# A minibinder against a TadE-like protein

The starting design is a 92-residue minibinder that lays two helices and their connecting loop against a largely hydrophobic surface. Its target is a TadE-like domain-containing protein from Polymorphobacter multimanifer, possibly represented here by a single domain. All structures and binding outcomes below come from computer prediction, not measurement.

Target: MMLFLTGTIQYGFMMFTYNSMLTAARAGARFAALGGANNAAVTTMVQGLLPGWVAPGDIEVTSSVVNGNQVRVNVTIPASASTVLRFGPMPETLRADVVMLQES

Starting binder: SRSESLDVLKKIAKAVINNKNFNDDALAHVLKILDLAIKQVALFFPKDKDYIKRMRSFNSRAKKALDDGEDKKDIRKLLRKALKVAKELEAQ

The two are predicted to dock like this:
């Protein structure tokens, strides 16, 4: 019983954090695609959209133009940063990766 | 174990108490998780129903305060009270 409930709690934090990372990467990509972005501006936006338990220093953000007309935003954190409760096995990192057409 | 169930609950409550950067969605999620942690403690402390009811009441009031748009410092105060109950249960 203890392992099941504790695992559910850990998984709940990790999944919420991952969904937030997808939302943040998408927002960052949209912002960059409108011609508004260097990596620092996208990083600041992503950091503001992730849950408060994720330390800003753990958040790695890259933003680049690919194929001449697409913006790619990658958000990476250590998996341990995704949860308040660090019980049991987890992957090394969580990664969200989004590509959008550049509008300008 | 009993001790582990209380440690989990205390860590979750402390995360909310010590972090002023939670947005409403993150805070709502953590309060749901805190309810699960209280249920876990209830399994290991079946004879201590008053303590469980008190912690559950504070968490329910915190959820209502969030839904009503109250100041987040009031929510943190409610969680400090729940944490105090957990510490009292641990000490007996």
């Amino acid at each position: 019983m203890m392992l099941f409930l504790t695992g559910t709690i850990q998984y709940g934090f990790m999944m919420f954090t991952y969904n937030s990372m997808l939302t943040a990467a998408r927002a960052g990509a949209r912002f960059a695609a409108l011609g508004g972005a260097n990596n620092a501006a996208v990083t600041t936006m992503v950091q503001g959209l992730l849950p408060g338990w994720v330390a800003p220093g753990d958040i790695e953000v890259t933003s680049s133009v690919v194929n001449g007309n697409q913006v790619r935003v990658n958000v990476t954190i250590p998996a341990s940063a995704s949860t308040v409760l660090r019980f049991g096995p987890m992957p090394e990192t969580l990664r969200a990766d989004v590509v959008m057409l550049q509008e300008s | 174990s009993r001790s582990e169930s209380l440690d989990v609950l205390k860590k979750i409550a402390k995360a909310v108490i010590n972090n002023k950067n939670f947005n409403d969605d993150a805070l709502a999620h953590v309060l749901k998780i805190l309810d699960l942690a209280i249920k876990q403690v209830a399994l290991f402390f079946p004879k201590d129903k008053d303590y469980i009811k008190r912690m559950r009441s504070f968490n329910s009031r915190a959820k209502k305060a969030l839904d009503d748009g109250e100041d987040k410092k009031d929510i943190r105060k409610l969680l400090r009270k729940a944490l105090k109950v957990a510490k009292e249960l641990e000490a007996q």

The binder's second helix follows the target's helical stretch from Met2 to Phe16. Its first helix touches target Met2, Phe13, Val84 and Leu85, while its loop rests on target Gly52 and Trp53. Each candidate mutates the current lead, initially the starting design, and is compared with it.

## The middle of the interface

What does p.Ala26Ile do in the binder's second helix?

Result: Predicted binding is reduced, and the starting design stays the lead. Ala26 fits against target Phe16 and Trp53, whereas the isoleucine variant cannot be placed with confidence. A branched side chain may be too bulky between these rings.

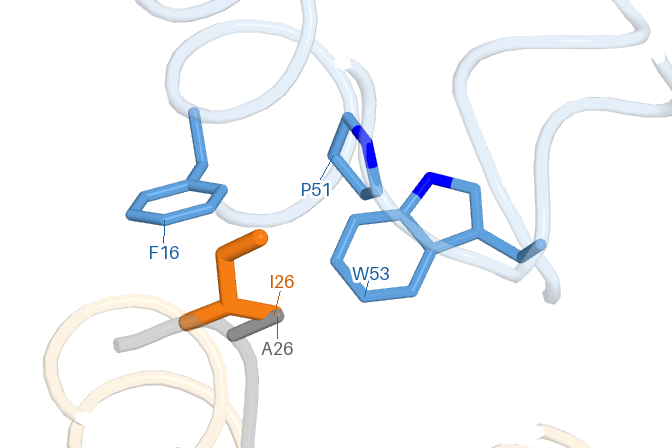
p.Ala26Ile beside target Phe16, Pro51 and Trp53, with the old side chain gray, the new one orange and target residues blue. Throughout, dashed lines are the polar contacts of just the one model drawn; the description keeps to bonds found in a majority of the models.

How does p.His29Phe, a turn further along, fare?

Result: Computed binding goes up, making this the current lead. Histidine hydrogen-bonds to the target's Gly12 backbone and touches Phe16. Phenylalanine gives up that bond but covers target Gly12, Phe13, Phe16 and Trp53. Glycine's lack of a side chain plausibly leaves room for a ring among these aromatics.

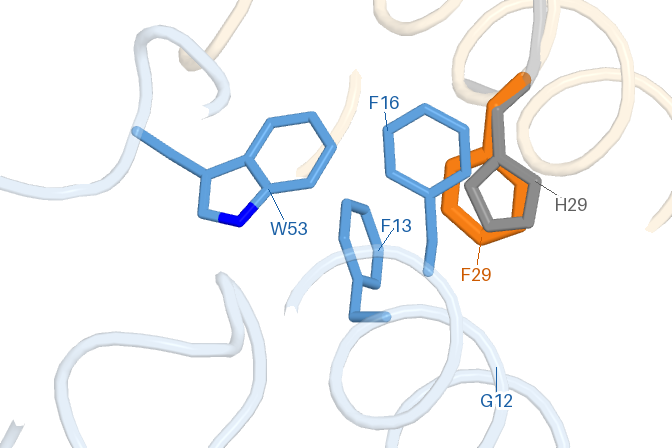
p.His29Phe with target Gly12, Phe13, Phe16 and Trp53.

What follows from combining p.Glu4Leu in the first helix with p.Ile33Met in the second?

Result: The pair is predicted to be advantageous and is carried forward. Leu4 keeps glutamate's contact with target Met2 and adds Phe87, while Met33, like isoleucine, lies on target Ile9 and Phe13. Replacing a charge beside nonpolar residues may help, but neither mutation is tested alone.

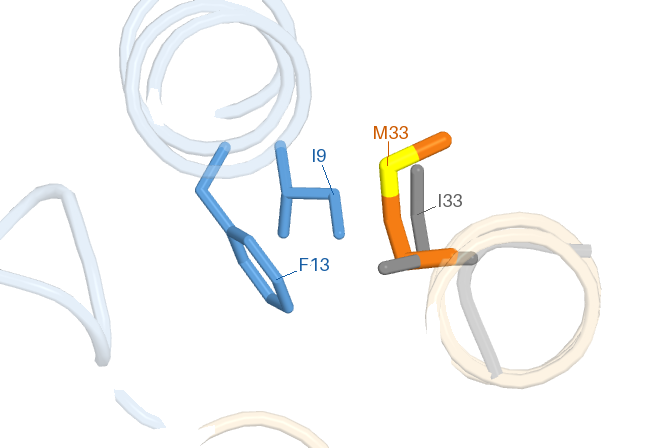
p.Ile33Met with target Ile9 and Phe13.

## The target's amino terminus and flanking loops

What happens with p.Ser5Thr, p.Leu43Tyr and p.Phe44Leu together?

Result: Predicted binding is unchanged, so the lead stays. Thr5 only grazes target Met2, as serine does. Tyr43 loses leucine's contact with target Met1, and Leu44 touches Met2 less than phenylalanine does. These peripheral contacts seem to matter little.

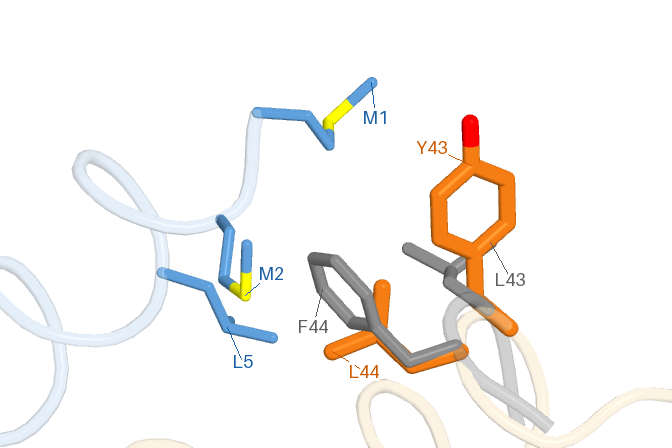
p.Leu43Tyr and p.Phe44Leu near target Met1, Met2 and Leu5.

How does the second helix respond to p.Gln40Trp?

Result: The mutation is predicted to be tolerated, without displacing the lead. Glutamine rests on target Met2 and Leu5 and hydrogen-bonds to Thr6. Tryptophan lies against all three without the bond, so extra surface may offset the lost polar contact.

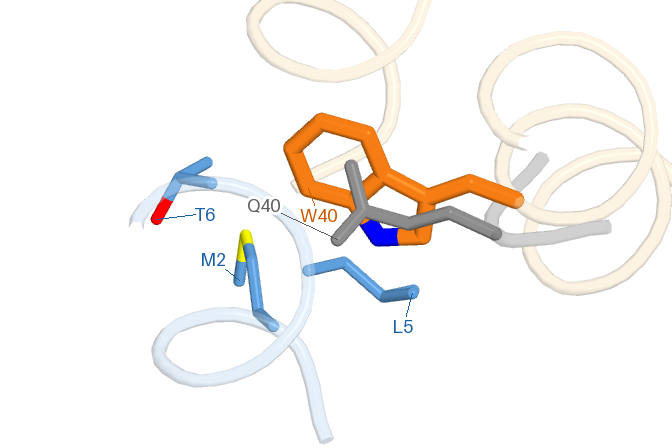
p.Gln40Trp with target Met2, Leu5 and Thr6.

What is the effect of p.Lys11Tyr, p.Phe22Trp and p.Ala37Asp?

Result: Computed binding goes down sharply, and the set is dropped. In the first helix, Tyr11 leaves lysine's partner, target Leu85, for Val84 and Trp53, hydrogen-bonding to the latter's backbone. Trp22 keeps the loop's contacts with target Gly52 and Trp53. Asp37, like alanine, only brushes target Ile9, but brings a charge near it. That charge or the bulkier rings could be responsible.

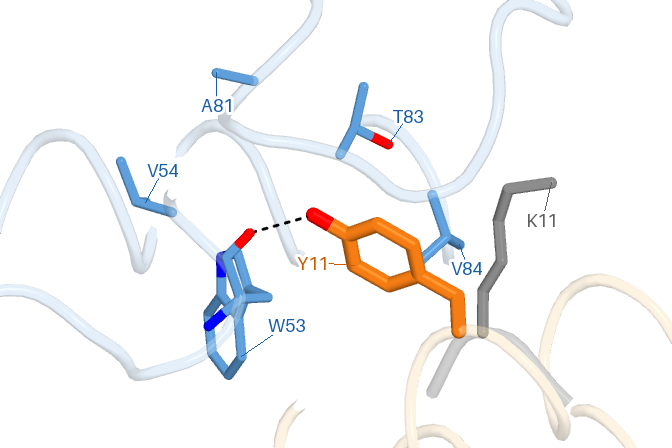
p.Lys11Tyr, with the old binder laid onto the new pose, near target Trp53, Val54, Ala81, Thr83 and Val84.

What does p.Leu4Val change?

Result: Predicted binding holds level, and Leu4 stays. Valine reaches the same target residues, Met2 and Phe87, suggesting that a smaller hydrophobic side chain suffices.

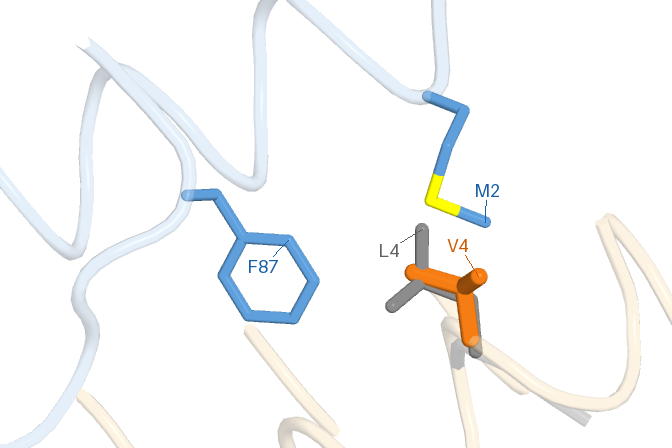
p.Leu4Val with target Met2 and Phe87.

How do p.Ile12Phe and p.Leu43His fare together?

Result: The pair is predicted to be severely damaging and is discarded. In the first helix, Phe12 adds target Val84 and Leu85 to isoleucine's partners, Ile9 and Phe13, while His43 loses target Met1. Since Tyr43 loses that contact in a tolerated candidate, crowding by Phe12 is the likelier, though unproven, cause.

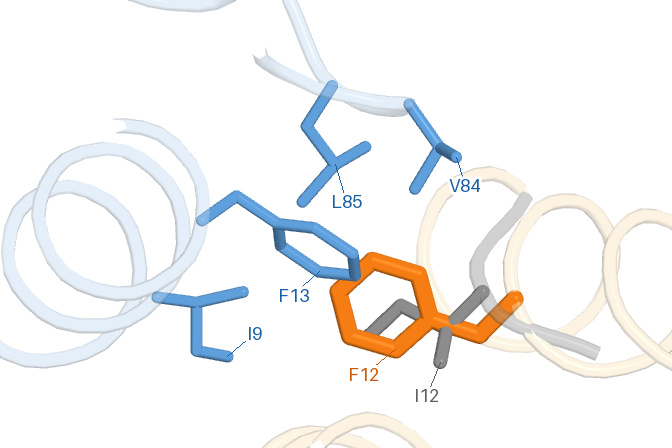
p.Ile12Phe with target Ile9, Phe13, Val84 and Leu85.

What comes of p.Phe44Asn?

Result: Computed binding barely moves, and the lead is retained. Phenylalanine lies against target Met2, which the small, polar asparagine hardly reaches. The ring appears dispensable.

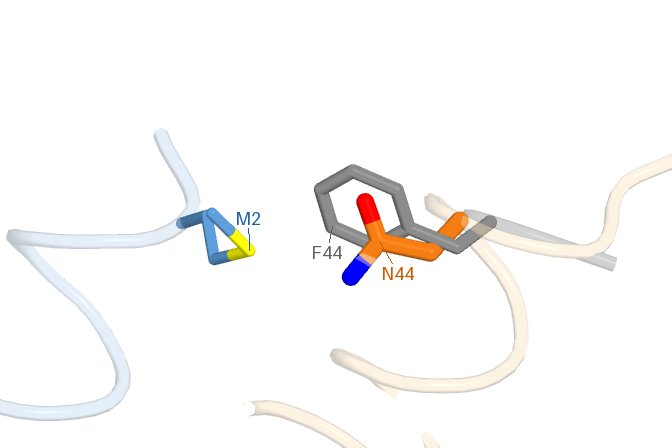
p.Phe44Asn near target Met2.

What about p.Ser5Phe with p.Phe22Tyr?

Result: This combination is expected to hurt and is not kept. Phe5 settles on target Met2 and Leu5, where serine only skims Met2, and Tyr22 retains target Gly52 and Trp53. Meanwhile, binder Gln40 loses target Met2 and its hydrogen bond to Thr6. The new ring at position 5 may intrude, although the added hydroxyl at 22 could also matter.

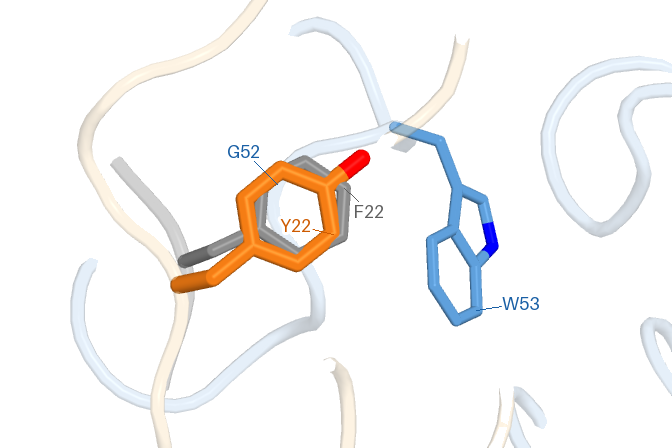
p.Phe22Tyr with target Gly52 and Trp53.

## Around target Gly12 and Phe16

How does p.Phe29Gln compare with the current lead?

Result: Predicted binding is improved, and Gln29 is adopted. Glutamine gives up phenylalanine's packing on target Gly12 and Phe13, keeps Phe16 and Trp53, and hydrogen-bonds to the Gly12 backbone. Binder Asn19 also regains a hydrogen bond to the target's Gly52 backbone. Histidine makes the Gly12 bond too, so glutamine's flexible fit may matter more than the bond itself.

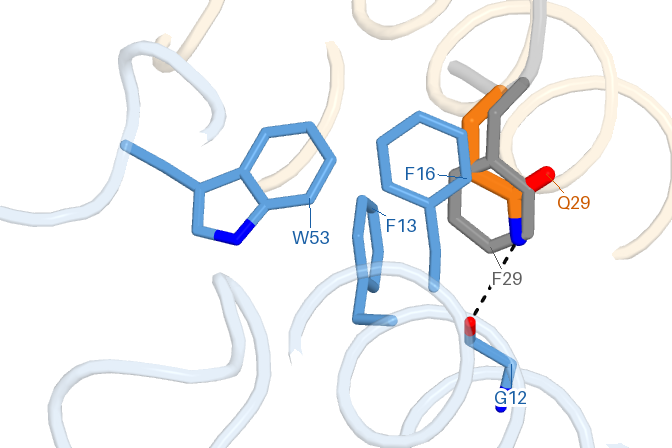
p.Phe29Gln with target Gly12, Phe13, Phe16 and Trp53.

What do p.Leu4Ile, p.Asn19Gln and p.Gln29Trp do together?

Result: They are predicted to impair binding, so the lead stands. Ile4 keeps target Phe87 but loses Met2, and the longer Gln19 loses the bond to target Gly52. Trp29 preserves the Gly12 bond and Phe16 contact, packing on target Gly12 and Phe13 but leaving Trp53. No single mutation can be blamed.

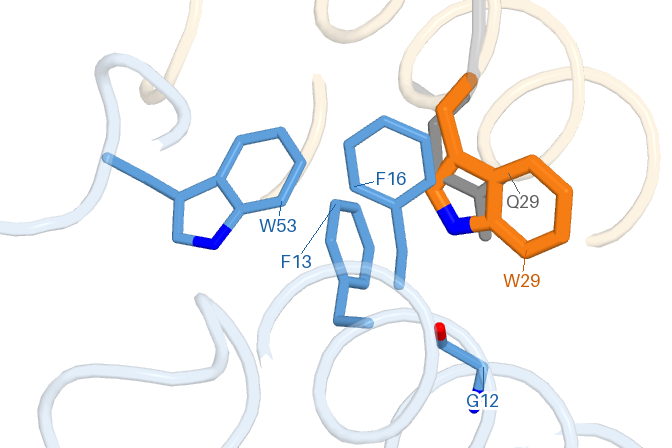
p.Gln29Trp with target Gly12, Phe13, Phe16 and Trp53.

## The edges of the binder's helices

What does the charge reversal p.Asp25Arg do?

Result: Predicted binding is essentially unchanged, and Asp25 remains. Both side chains touch target Phe16, suggesting little charge preference at this spot on the second helix.

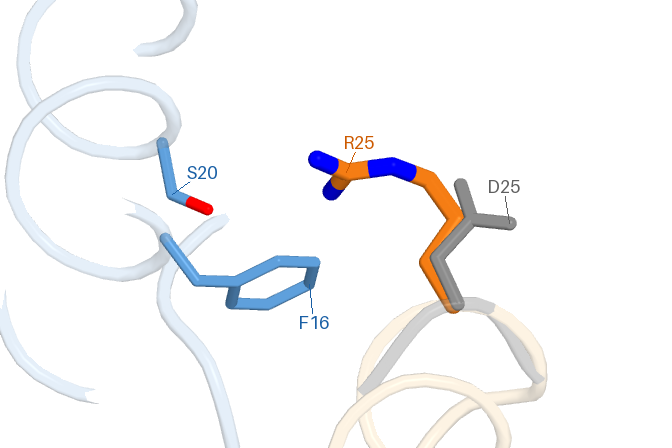
p.Asp25Arg near target Phe16 and Ser20.

How does p.Lys11Leu fare?

Result: It is predicted to be tolerated but is not adopted. Leucine rests on target Val84, which lysine only grazes in this lead, and binder Val8 gains target Phe87. The added hydrophobic contact brings no clear computed benefit.

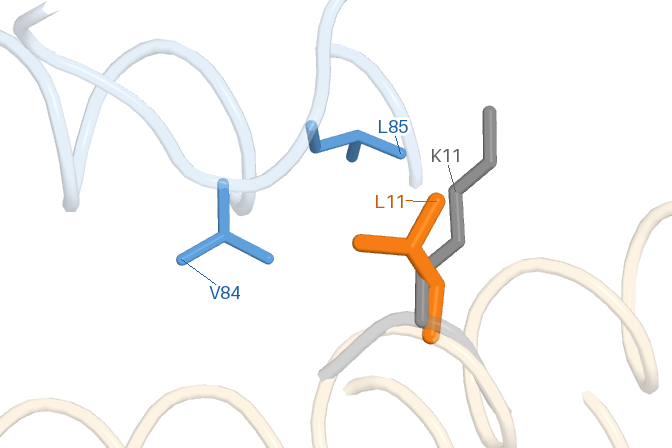
p.Lys11Leu near target Val84 and Leu85.

What is the effect of p.Asp7Glu?

Result: Computed binding stays about the same, as does the lead. Neither acidic side chain makes a lasting contact with the target from this first-helix position.

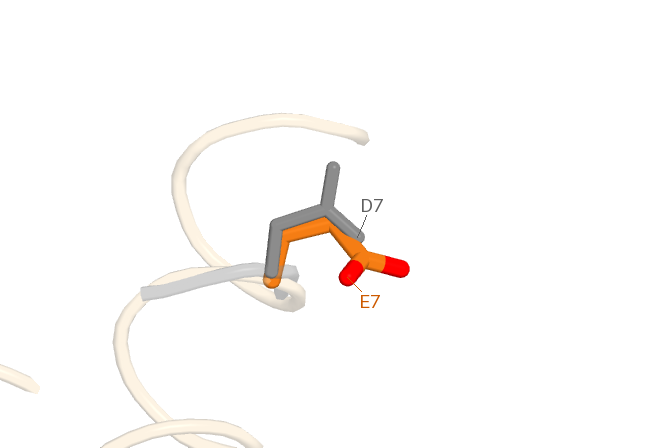
p.Asp7Glu, with no target residue close enough to be drawn.

## Around target Phe13 and Trp53

What happens when p.Ile12Val, p.Phe22Leu and p.Gln29Phe are combined?

Result: The trio is predicted to improve binding and becomes the current lead. Val12 keeps target Phe13, while Leu22 keeps target Trp53 but releases Gly52. Phe29 trades the Gly12 hydrogen bond and Trp53 contact for packing on target Gly12 and Phe13, retaining Phe16. Binder Ala15 shifts from target Val84 to Phe13. Because glutamine outperforms phenylalanine alongside Ile12 and Phe22, the smaller residues may let the ring sit better, though their roles are not isolated.

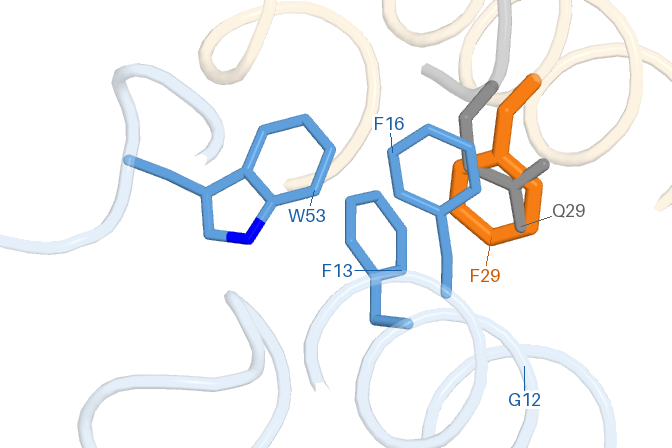
p.Gln29Phe with target Gly12, Phe13, Phe16 and Trp53.

What follows from p.Met33Asn?

Result: Predicted binding is unchanged, and Met33 is kept. Asparagine touches target Ile9 and Phe13 just as methionine does. The contacts do not explain why a polar residue serves equally well here.

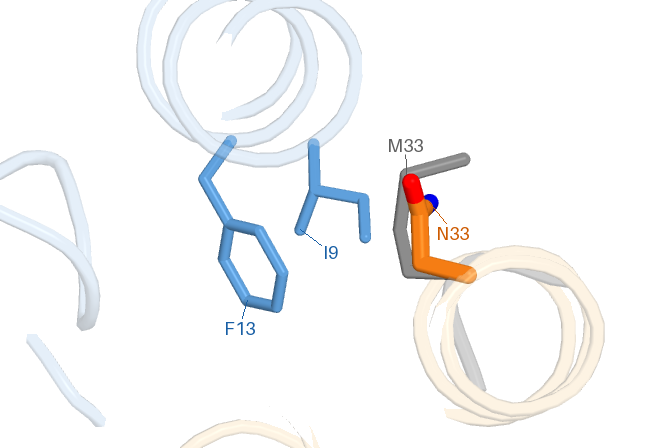
p.Met33Asn with target Ile9 and Phe13.

How does p.Phe29Val fare?

Result: Computed binding goes down, so Phe29 stays. Valine keeps target Phe16 but loses Gly12 and Phe13, probably because it is too short to span the site.

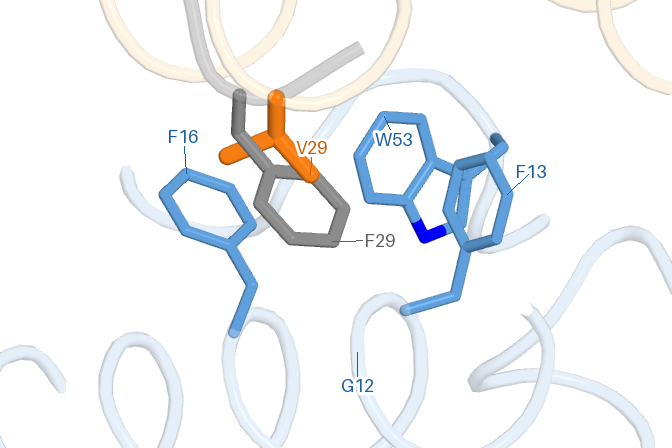
p.Phe29Val with target Gly12, Phe13, Phe16 and Trp53.

What does p.Phe29Tyr do?

Result: This mutation is expected to hurt and is set aside. Tyrosine keeps target Gly12 and Phe16 and hydrogen-bonds to the Gly12 backbone, but loses Phe13. Accommodating the hydroxyl may pull the ring from its better position.

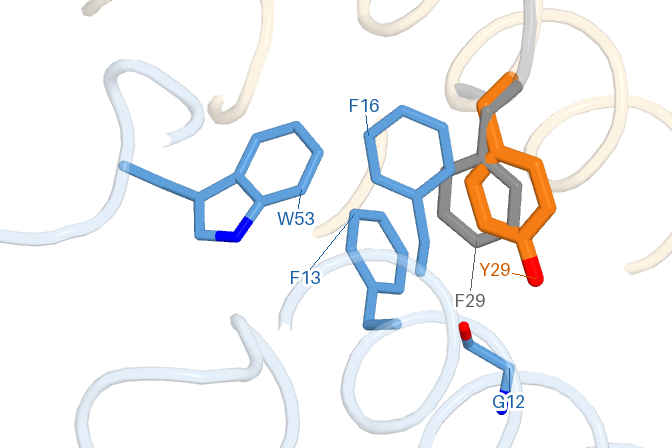
p.Phe29Tyr with target Gly12, Phe13, Phe16 and Trp53.

## What this target wants from a binder

The best design carries p.Glu4Leu, p.Ile12Val, p.Phe22Leu, p.His29Phe and p.Ile33Met. Its predicted binding is greatly improved over the start, and its interface is modelled with confidence.

Final binder: SRSLSLDVLKKVAKAVINNKNLNDDALAFVLKMLDLAIKQVALFFPKDKDYIKRMRSFNSRAKKALDDGEDKKDIRKLLRKALKVAKELEAQ

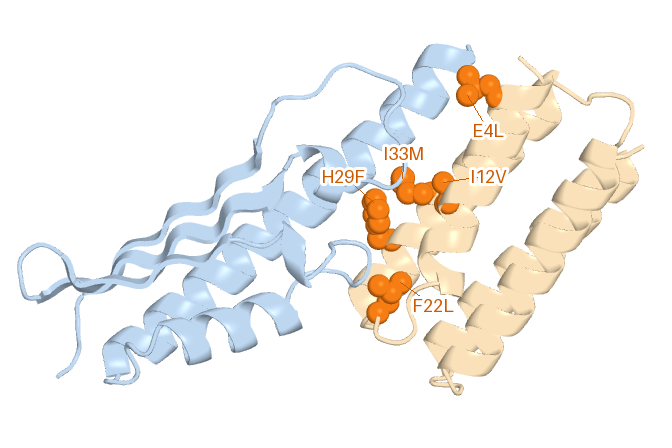
The whole final complex, with the target pale blue, the binder pale orange and side chains that differ from the start as orange spheres.

The predictions favor a close, mostly nonpolar fit around target Phe13, Phe16 and Trp53, carried by binder Val12, Ala15, Leu22, Ala26, Phe29 and Val30. Position 29 is sensitive to its surroundings: glutamine is preferred alongside Ile12 and Phe22, while phenylalanine beats valine and tyrosine alongside Val12 and Leu22. A hydrogen bond to target Gly12 is neither required nor sufficient.

Further out, the predictions support leucine or valine at binder position 4, against target Met2 and Phe87. Binder Val8 covers target Leu85 and Phe87, Met33 and Leu36 cover Ile9, and Gln40 hydrogen-bonds to Thr6. Positions 7, 11, 25, 33, 40 and 44 each accept a substitution with little computed effect.

The predictions argue against crowding. Isoleucine at binder position 26 is disfavored on its own, and larger rings at 5, 11, 12 and 22 appear only in combinations with reduced predicted binding. Side chains that fit the available space are favored over those that simply touch more of the target.